# Substitutions in a minibinder against a Prasinovirus aldolase-domain protein

Target, an HpcH/HpaI aldolase/citrate lyase domain-containing protein from Prasinovirus (possibly one domain of it): MNHIVLLIRIKKIKQFYKMNTSLTSLKNFSVVGVKTSFEDEGAHPLNVYKLRSVTNKVGLDLNIKIGGAEAKTDFKMAMEMDSDSVVAPMIESSFALSKFTEYSKHHDITRGINIESKQGVANLKSILESKYADDIDYICIGRSDLANSYEQDEKYILSDEFCDVVTDALTMIKHRGLMTCMGGTFDLRSYDFVKFLYENELIDKVETRYIIFKADENFISNFDDAITHALIFEYEYMKTLHEDRRTEMEEYSHRCDVIKKRLAGHIDFV

Starting minibinder, 76 residues: SQLKREPPALLERATAAVDRFEDLESRYYADPGGPDSPEGKRLAAQMKALRPVLAAHLTELQRRLKEVYAEQEAAQ

Predicted starting complex, target first:
Amino acid sequence: MNHIVLLIRIKKIKQFYKMNTSLTSLKNFSVVGVKTSFEDEGAHPLNVYKLRSVTNKVGLDLNIKIGGAEAKTDFKMAMEMDSDSVVAPMIESSFALSKFTEYSKHHDITRGINIESKQGVANLKSILESKYADDIDYICIGRSDLANSYEQDEKYILSDEFCDVVTDALTMIKHRGLMTCMGGTFDLRSYDFVKFLYENELIDKVETRYIIFKADENFISNFDDAITHALIFEYEYMKTLHEDRRTEMEEYSHRCDVIKKRLAGHIDFV
Amino acid sequence: SQLKREPPALLERATAAVDRFEDLESRYYADPGGPDSPEGKRLAAQMKALRPVLAAHLTELQRRLKEVYAEQEAAQ
Repeated sequence: MNHIVLLIRIKKIKQFYKMNTSLTSLKNFSVVGVKTSFEDEGAHPLNVYKLRSVTNKVGLDLNIKIGGAEAKTDFKMAMEMDSDSVVAPMIESSFALSKFTEYSKHHDITRGINIESKQGVANLKSILESKYADDIDYICIGRSDLANSYEQDEKYILSDEFCDVVTDALTMIKHRGLMTCMGGTFDLRSYDFVKFLYENELIDKVETRYIIFKADENFISNFDDAITHALIFEYEYMKTLHEDRRTEMEEYSHRCDVIKKRLAGHIDFV
Repeated sequence: SQLKREPPALLERATAAVDRFEDLESRYYADPGGPDSPEGKRLAAQMKALRPVLAAHLTELQRRLKEVYAEQEAAQ
């Protein structure tokens, strides 16, 4: 076997083993899935394939955020990767919702939208009253983007004012009969609000950058450990992506070195 | 109540072998004397000797990962 193939395969198996171990540990904290997108961190379809492969082996769902309401190419690719669910980001109107549902509703896949801007929150009632809300399964509140749309920093996410905005949105979504999810930046300071939402039956799932938890008693009781392990997984996954890119850079550098050796003492053009 | 499966030593040995090979390869291409020099030939011979070691590590890692996957599938 060629040594380049041996090195690549050893590195890949090592990556999968570490990711598998980390995700298996997360199953102790009510993890149900992994989320990714084709847009974030320069996500290449091969990165999404990596996550699909590991989630299949561990027995977890894959959720893919597409590039927008009309991102039909991303949706098709998510279907080809056998994704368990898709989510359309930044929905701000019933019209934008309709653009997503018109092509996606005919497929056997769980469908969600993100409400993650002040305009989306302002229009949430009209979105929920539209017939197009019948064609989705859940709505996720993306707190980081929502806070940014109010031109506030991450500390605003913990404020009573912002928490009231989110609580009111989740209440409206629940009254419409849809499943609820909350995303955005999570850390140990998020516990009190998450527990409040759980106790009031306003939240079904919680999403970190890459990990989806069922908001159940086990998750709430182990919140600190759950979030910590989600961040450990994110860190380990980012390390695999960095290693893959460094390997690609080193291959070009190696090729340059080979050419330099061939050119040593020569000016030939053949 | 998590099972502690011991492949860290296996992963560490495979990593060390990869690191050794990549070090030899880097030195081989950095050598100003080129591939036909005494140092270039010596480095090439050392890289060639590591190939069966790398193949053995790959086989062992593949076998172990297949076992881990089988255990996970049975637990589901």

The site lay mainly along the target's N-terminal helical region, where L6, L7, I10, I13 and Y17 formed a largely hydrophobic strip bordered by the basic R9, K11 and K14. Target H3 and H254 lay toward one end, and N20 and K57 toward the other. The binder covered this strip with two helices. All structures and effects on binding described here were computed, and none was measured.

## 1. Q62E

The substitution Q62E was predicted to be neutral, and the starting design was retained. In the binder's second helix, Q62 had rested against target I13. Glutamate kept that contact and added a salt bridge to target R9. Exposed ion pairs often barely repay the cost of displacing water, which may be why this one made little difference.

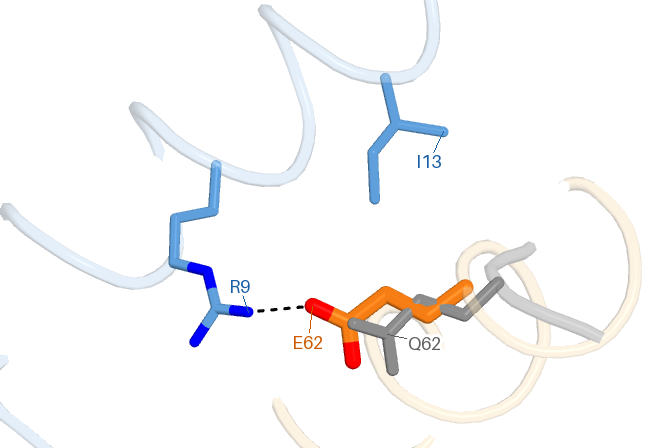
Q62E with target R9 and I13, showing the old side chain in gray, the new one in orange and target residues in blue. Only one of the repeated predictions is pictured each time, with dashes for its possible hydrogen bonds; only those that persist from model to model count as bonds in the text.

## 2. E22I

With E22I, the design was expected to be a weaker binder, so the change was dropped. E22, in the binder's first helix, had formed a salt bridge with target K11. The variant could not be placed reliably, leaving its contacts unknown. A hydrophobic, branched side chain probably suited this charged edge of the site less well than a polar one.

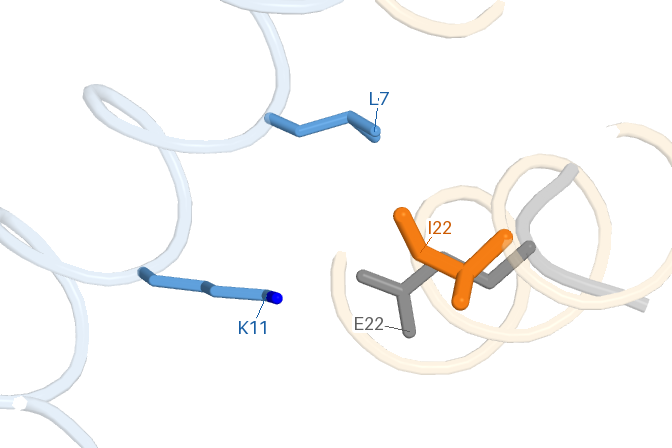
E22I near target L7 and K11, with the variant overlaid on the earlier design's pose.

## 3. P8D/Q62E

Together, P8D/Q62E were predicted to be beneficial, and this variant became the best design so far. Binder E62 again paired with target R9 and lay against I13. Neither proline nor aspartate at binder position 8 made a consistent target contact in these models.

Since Q62E alone had changed little, the gain pointed to P8D, by itself or in combination with E62. The contacts did not explain it, although aspartate near the start of a helix can interact favorably with the helix dipole.

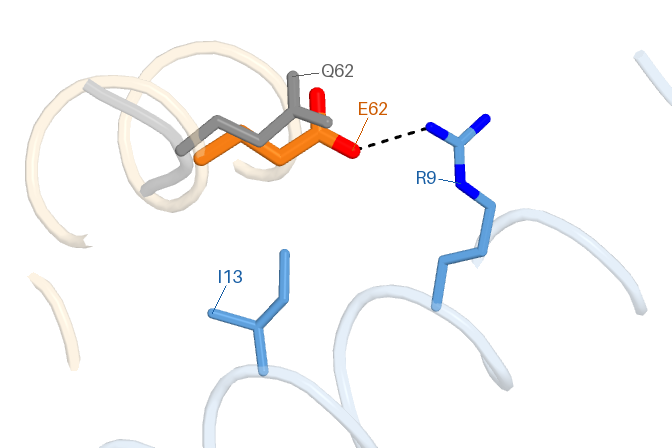
The Q62E substitution of this pair, beside target R9 and I13.

## 4. L65E

L65E was predicted to be strongly deleterious and was not kept. Binder L65 had packed against target Y17, with a backbone hydrogen bond also linking the two residues. No dependable binding pose emerged for the variant. A likely cause was the replacement of a nonpolar partner for the aromatic ring with a carboxylate, which is costly to shield from water.

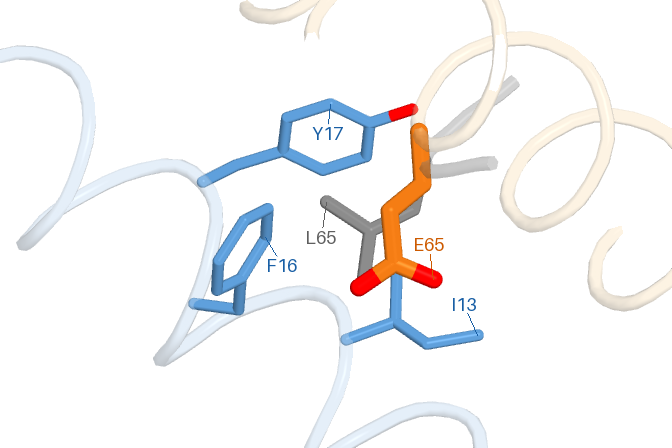
L65E with target I13, F16 and Y17.

## 5. E22K/L58Y

The E22K/L58Y variant was expected to be a much weaker binder than the best design so far and was discarded. Binder E22 had paired with target K11 while sitting near the like-charged E250, and binder L58 had fitted against target R9 and I10. The placement of the new side chains was uncertain. Lysine may have been repelled by target K11, and tyrosine may have been too large for the leucine's space, but their effects could not be separated.

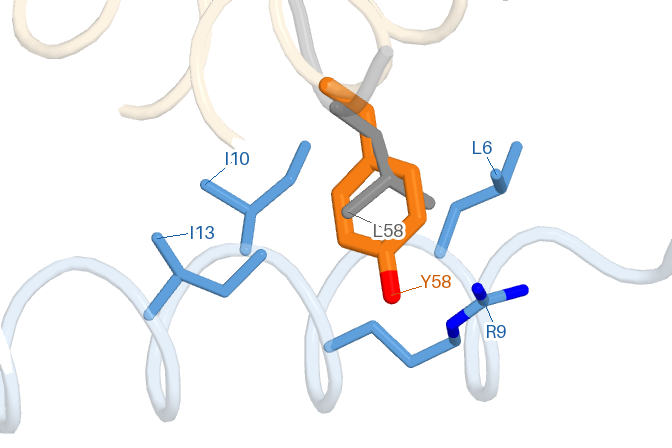
L58Y among target L6, R9, I10 and I13, with the variant superimposed on the earlier pose.

## 6. E22W

A large deleterious effect was predicted for E22W, which was rejected. It removed the glutamate that had paired with target K11 near E250, and the resulting model was too uncertain to assign new contacts. As with isoleucine, a mostly nonpolar group seemed poorly matched to these charged neighbors. The bulk of tryptophan might account for the larger penalty.

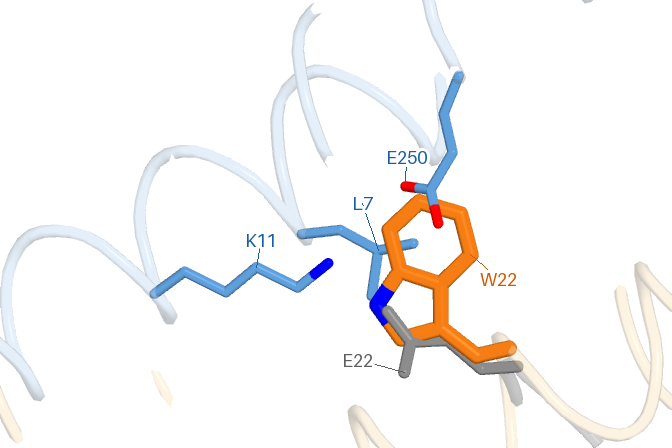
E22W laid over the earlier pose, with target L7, K11 and E250.

## 7. V68L

V68L left predicted binding about the same, so valine stayed. Binder V68 had only grazed target Y17 and N20, whereas the longer leucine packed against both. Elsewhere, binder L54 gained contact with target L6, while binder L61 lost its contact with target I13. Packing appeared to have been redistributed with no net benefit.

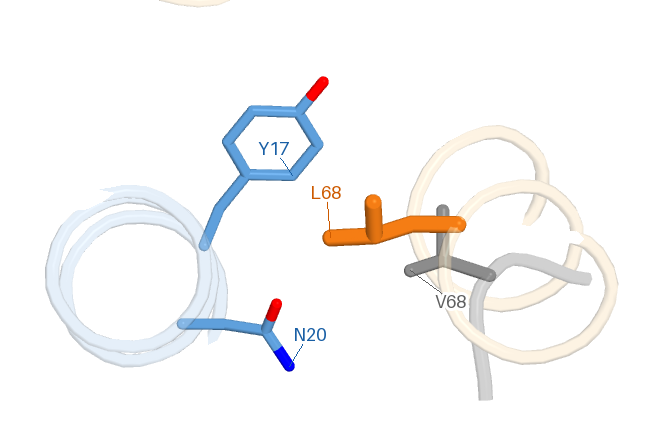
V68L next to target Y17 and N20.

## 8. L54D/Q72Y

Combining L54D/Q72Y was predicted to be highly deleterious, and neither substitution was carried forward. Binder L54 had sat against target L7 and I10, and binder Q72 had hydrogen-bonded to target N20 and T24. The variant had no trustworthy bound arrangement. Aspartate would have brought a charge onto the hydrophobic strip, and tyrosine might not have reproduced the amide's hydrogen bonds. Either or both could have been responsible.

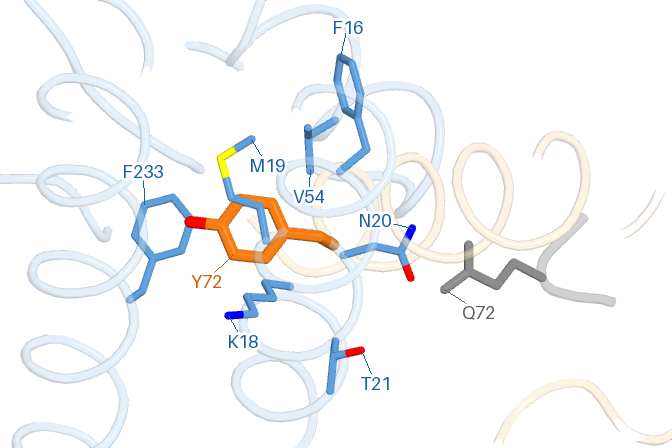
Q72Y overlaid on the earlier pose, with target F16, K18, M19, N20, T21, V54 and F233.

## 9. R51I

The R51I variant was expected to be a stronger binder and became the best design so far, retaining P8D/Q62E. In the binder's second helix, R51 had made only glancing contact with target H3 and L6. Isoleucine settled against target M1 and H3. The gain may have owed less to that packing than to the removal of a long, positively charged side chain near an already basic target helix.

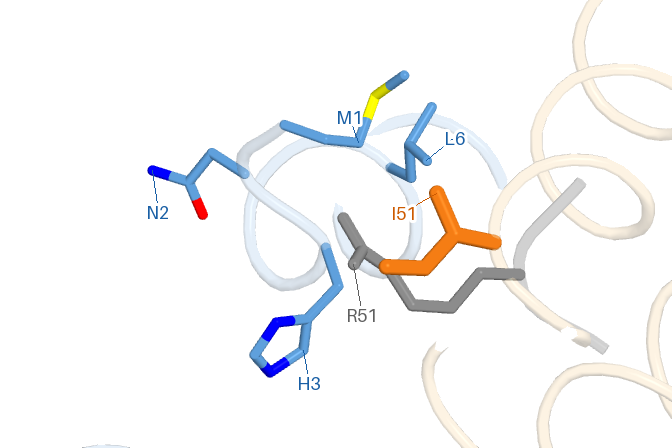
R51I with target M1, N2, H3 and L6.

## 10. P7F

P7F was predicted to be beneficial and was added to the best design so far. Both proline and phenylalanine at this position, near the start of the binder's first helix, lay against target Y17. In the variant, binder K4 gained a hydrogen bond to target Y17, and binder L61 met target I10. Packing was lost between binder E62 and target I13, and between binder L65 and target Y17.

Phenylalanine plausibly offered the tyrosine a broader surface, though removing proline could also have let the end of the helix adjust.

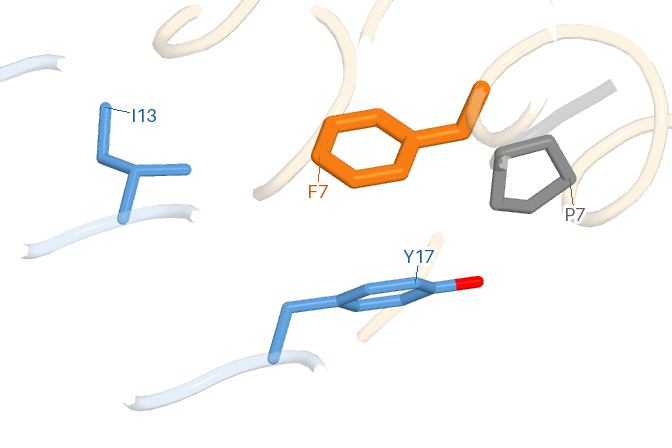
P7F beside target I13 and Y17.

## 11. L11Y/L54W

L11Y/L54W was expected to give a far weaker binder and was set aside. Binder L11 had contacted target K14 and Y17, while binder L54 had nestled among target L6, L7 and I10. The variant's position on the target could not be established. Larger aromatic side chains may have crowded the closely fitted helices, but neither substitution was tested alone.

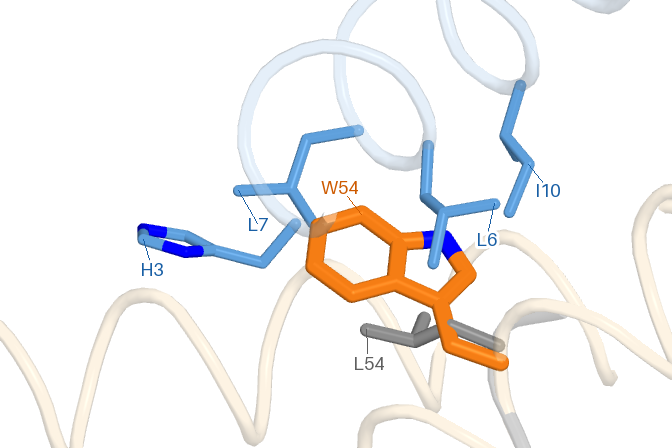
L54W with target H3, L6, L7 and I10, after superposition on the earlier pose.

## 12. E22Q

The prediction for E22Q was neutral, and glutamate was retained. In the best design so far, binder E22 formed salt bridges with target K11 and R246 but also lay close to the acidic E250. Glutamine only brushed target L7, K11 and R246.

The salt bridges thus appeared dispensable, perhaps because losing them was offset by relief from repulsion. Taken with the isoleucine and tryptophan variants, this suggested that polarity and shape mattered more here than negative charge.

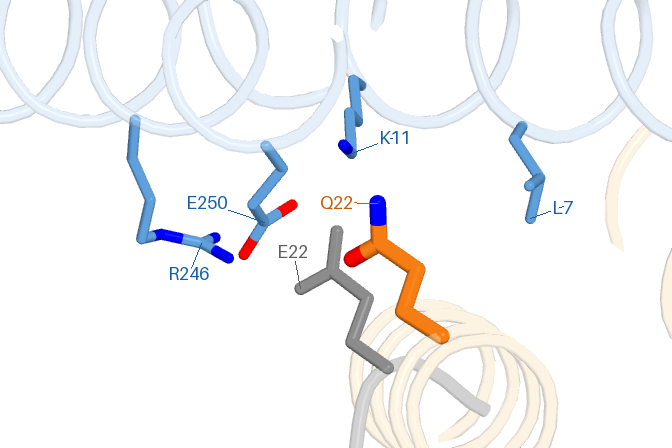
E22Q among target L7, K11, R246 and E250.

## 13. L54V

With L54V, the design was expected to bind about as well as before, and the substitution was not adopted. Binder L54 had packed against target L6, L7 and I10, all of which the shorter valine only just reached. The position apparently tolerated looser packing from a small aliphatic residue. The earlier aspartate and tryptophan variants hinted at less tolerance of charge or bulk, although each had carried another substitution.

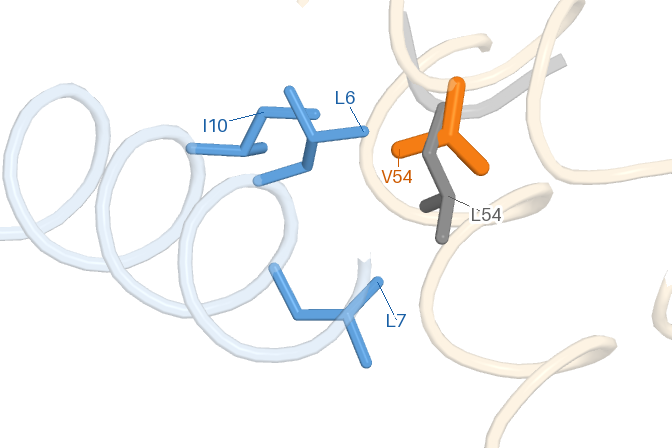
L54V facing target L6, L7 and I10.

## 14. L11E/L58D

The pair L11E/L58D was predicted to be severely deleterious, so both leucines stayed. Binder E11 kept the leucine's contact with target K14 but lost that with Y17. Binder D58 still touched target L6, R9 and I10, and it formed a salt bridge with R9. Binder L61 also gained contact with target I13, while binder K4 lost its hydrogen bond to target Y17.

The new ion pair probably could not compensate for placing carboxylates against the hydrophobic strip. How much each substitution contributed remained unknown.

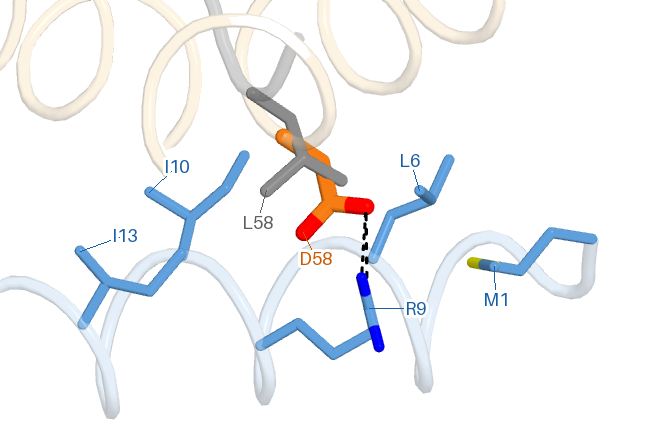
L58D with target M1, L6, R9, I10 and I13.

## 15. D8F

D8F was expected to make a weaker binder and was not carried forward. By this stage, binder D8 was hydrogen-bonded to target Y17. Phenylalanine found no lasting target contact, and the bond from binder K4 to target Y17 disappeared too. The substitution seemed to dismantle a polar arrangement around the tyrosine without supplying any packing in return.

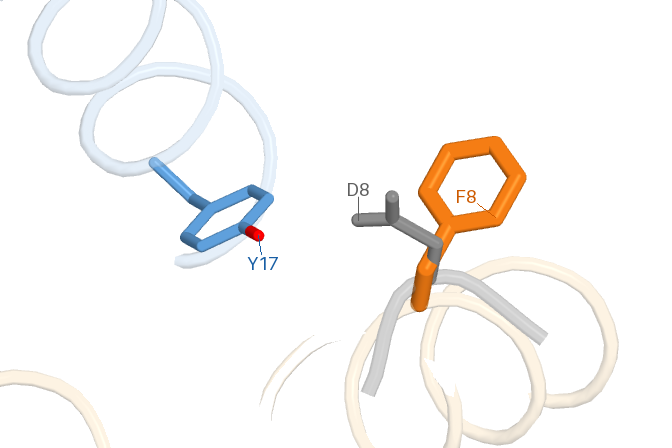
D8F near target Y17.

## 16. D8E

D8E was predicted to be neutral, leaving aspartate in place. Glutamate preserved the hydrogen bond to target Y17 and also packed against that residue. Binder Y69 gained contact with target N20, while binder K4 lost its bond to target Y17. Because the K4 bond had also vanished with D8F, the difference between the two variants more likely lay in keeping a carboxylate at position 8.

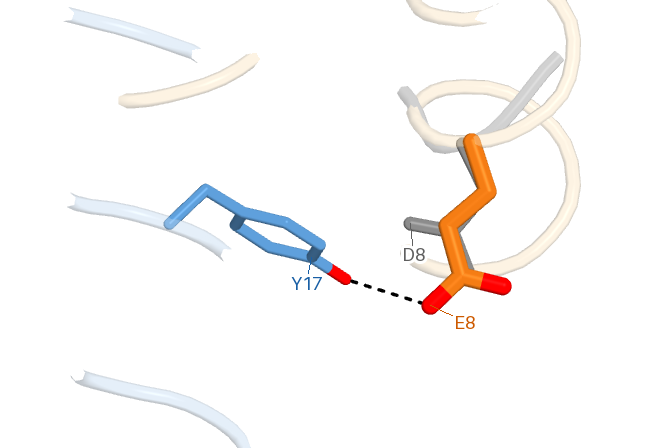
D8E alongside target Y17.

## 17. I51T

Little change in binding was predicted for I51T, and isoleucine was kept. Binder I51 had rested on target H3, whereas threonine made only light contact with target M1, H3 and L6. That a small polar residue served about equally well supported the inference that R51I had helped mainly by removing arginine.

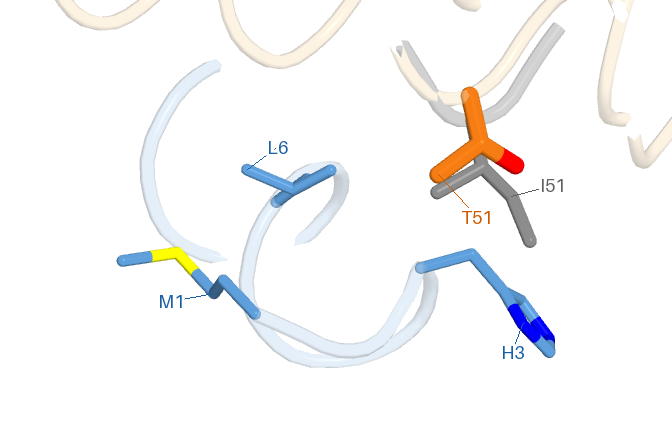
I51T with target M1, H3 and L6.

## The final design and what the target favored

The best design overall carried P7F/P8D/R51I/Q62E. It was expected to be a much stronger binder than the starting design, and its interface was modelled with confidence.

Final sequence: SQLKREFDALLERATAAVDRFEDLESRYYADPGGPDSPEGKRLAAQMKALIPVLAAHLTELERRLKEVYAEQEAAQ

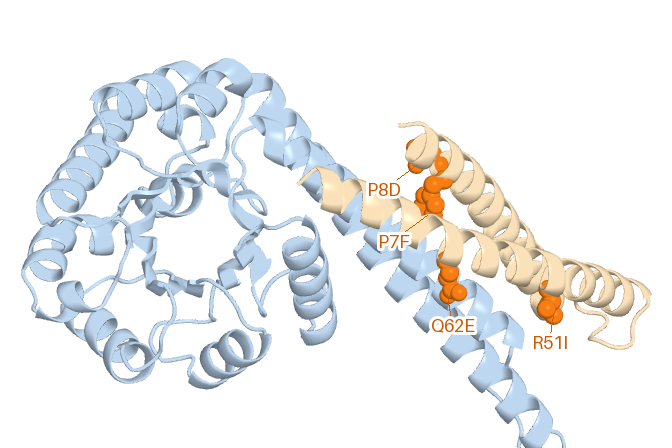
The whole final complex, with the target in pale blue, the binder in pale orange and side chains that differ from the start as orange spheres.

The predictions favored a nonpolar binder face along the target's hydrophobic strip. Binder L11, L54 and L58 lay on this face, together with the untested V18, F21, A55 and L61. Aliphatic side chains suited it, and valine sufficed at position 54. Every variant with an acidic or large aromatic residue at 11, 54 or 58 fared much worse, although all were double substitutions. Binder position 65 strongly favored leucine over glutamate.

Around target Y17, the predictions favored phenylalanine at binder position 7 and an acidic hydrogen-bond partner at 8, where phenylalanine was deleterious. Near target H3, binder position 51 did better with compact isoleucine or threonine than with arginine.

At the charged rim, the predictions favored glutamate or glutamine at binder position 22 and disfavored hydrophobic residues there. Binder E62 paired with target R9, and binder Q72 hydrogen-bonded to target N20, but neither interaction was shown to be essential. An added salt bridge brought no predicted gain by itself, so the results argued against giving up hydrophobic packing to obtain one.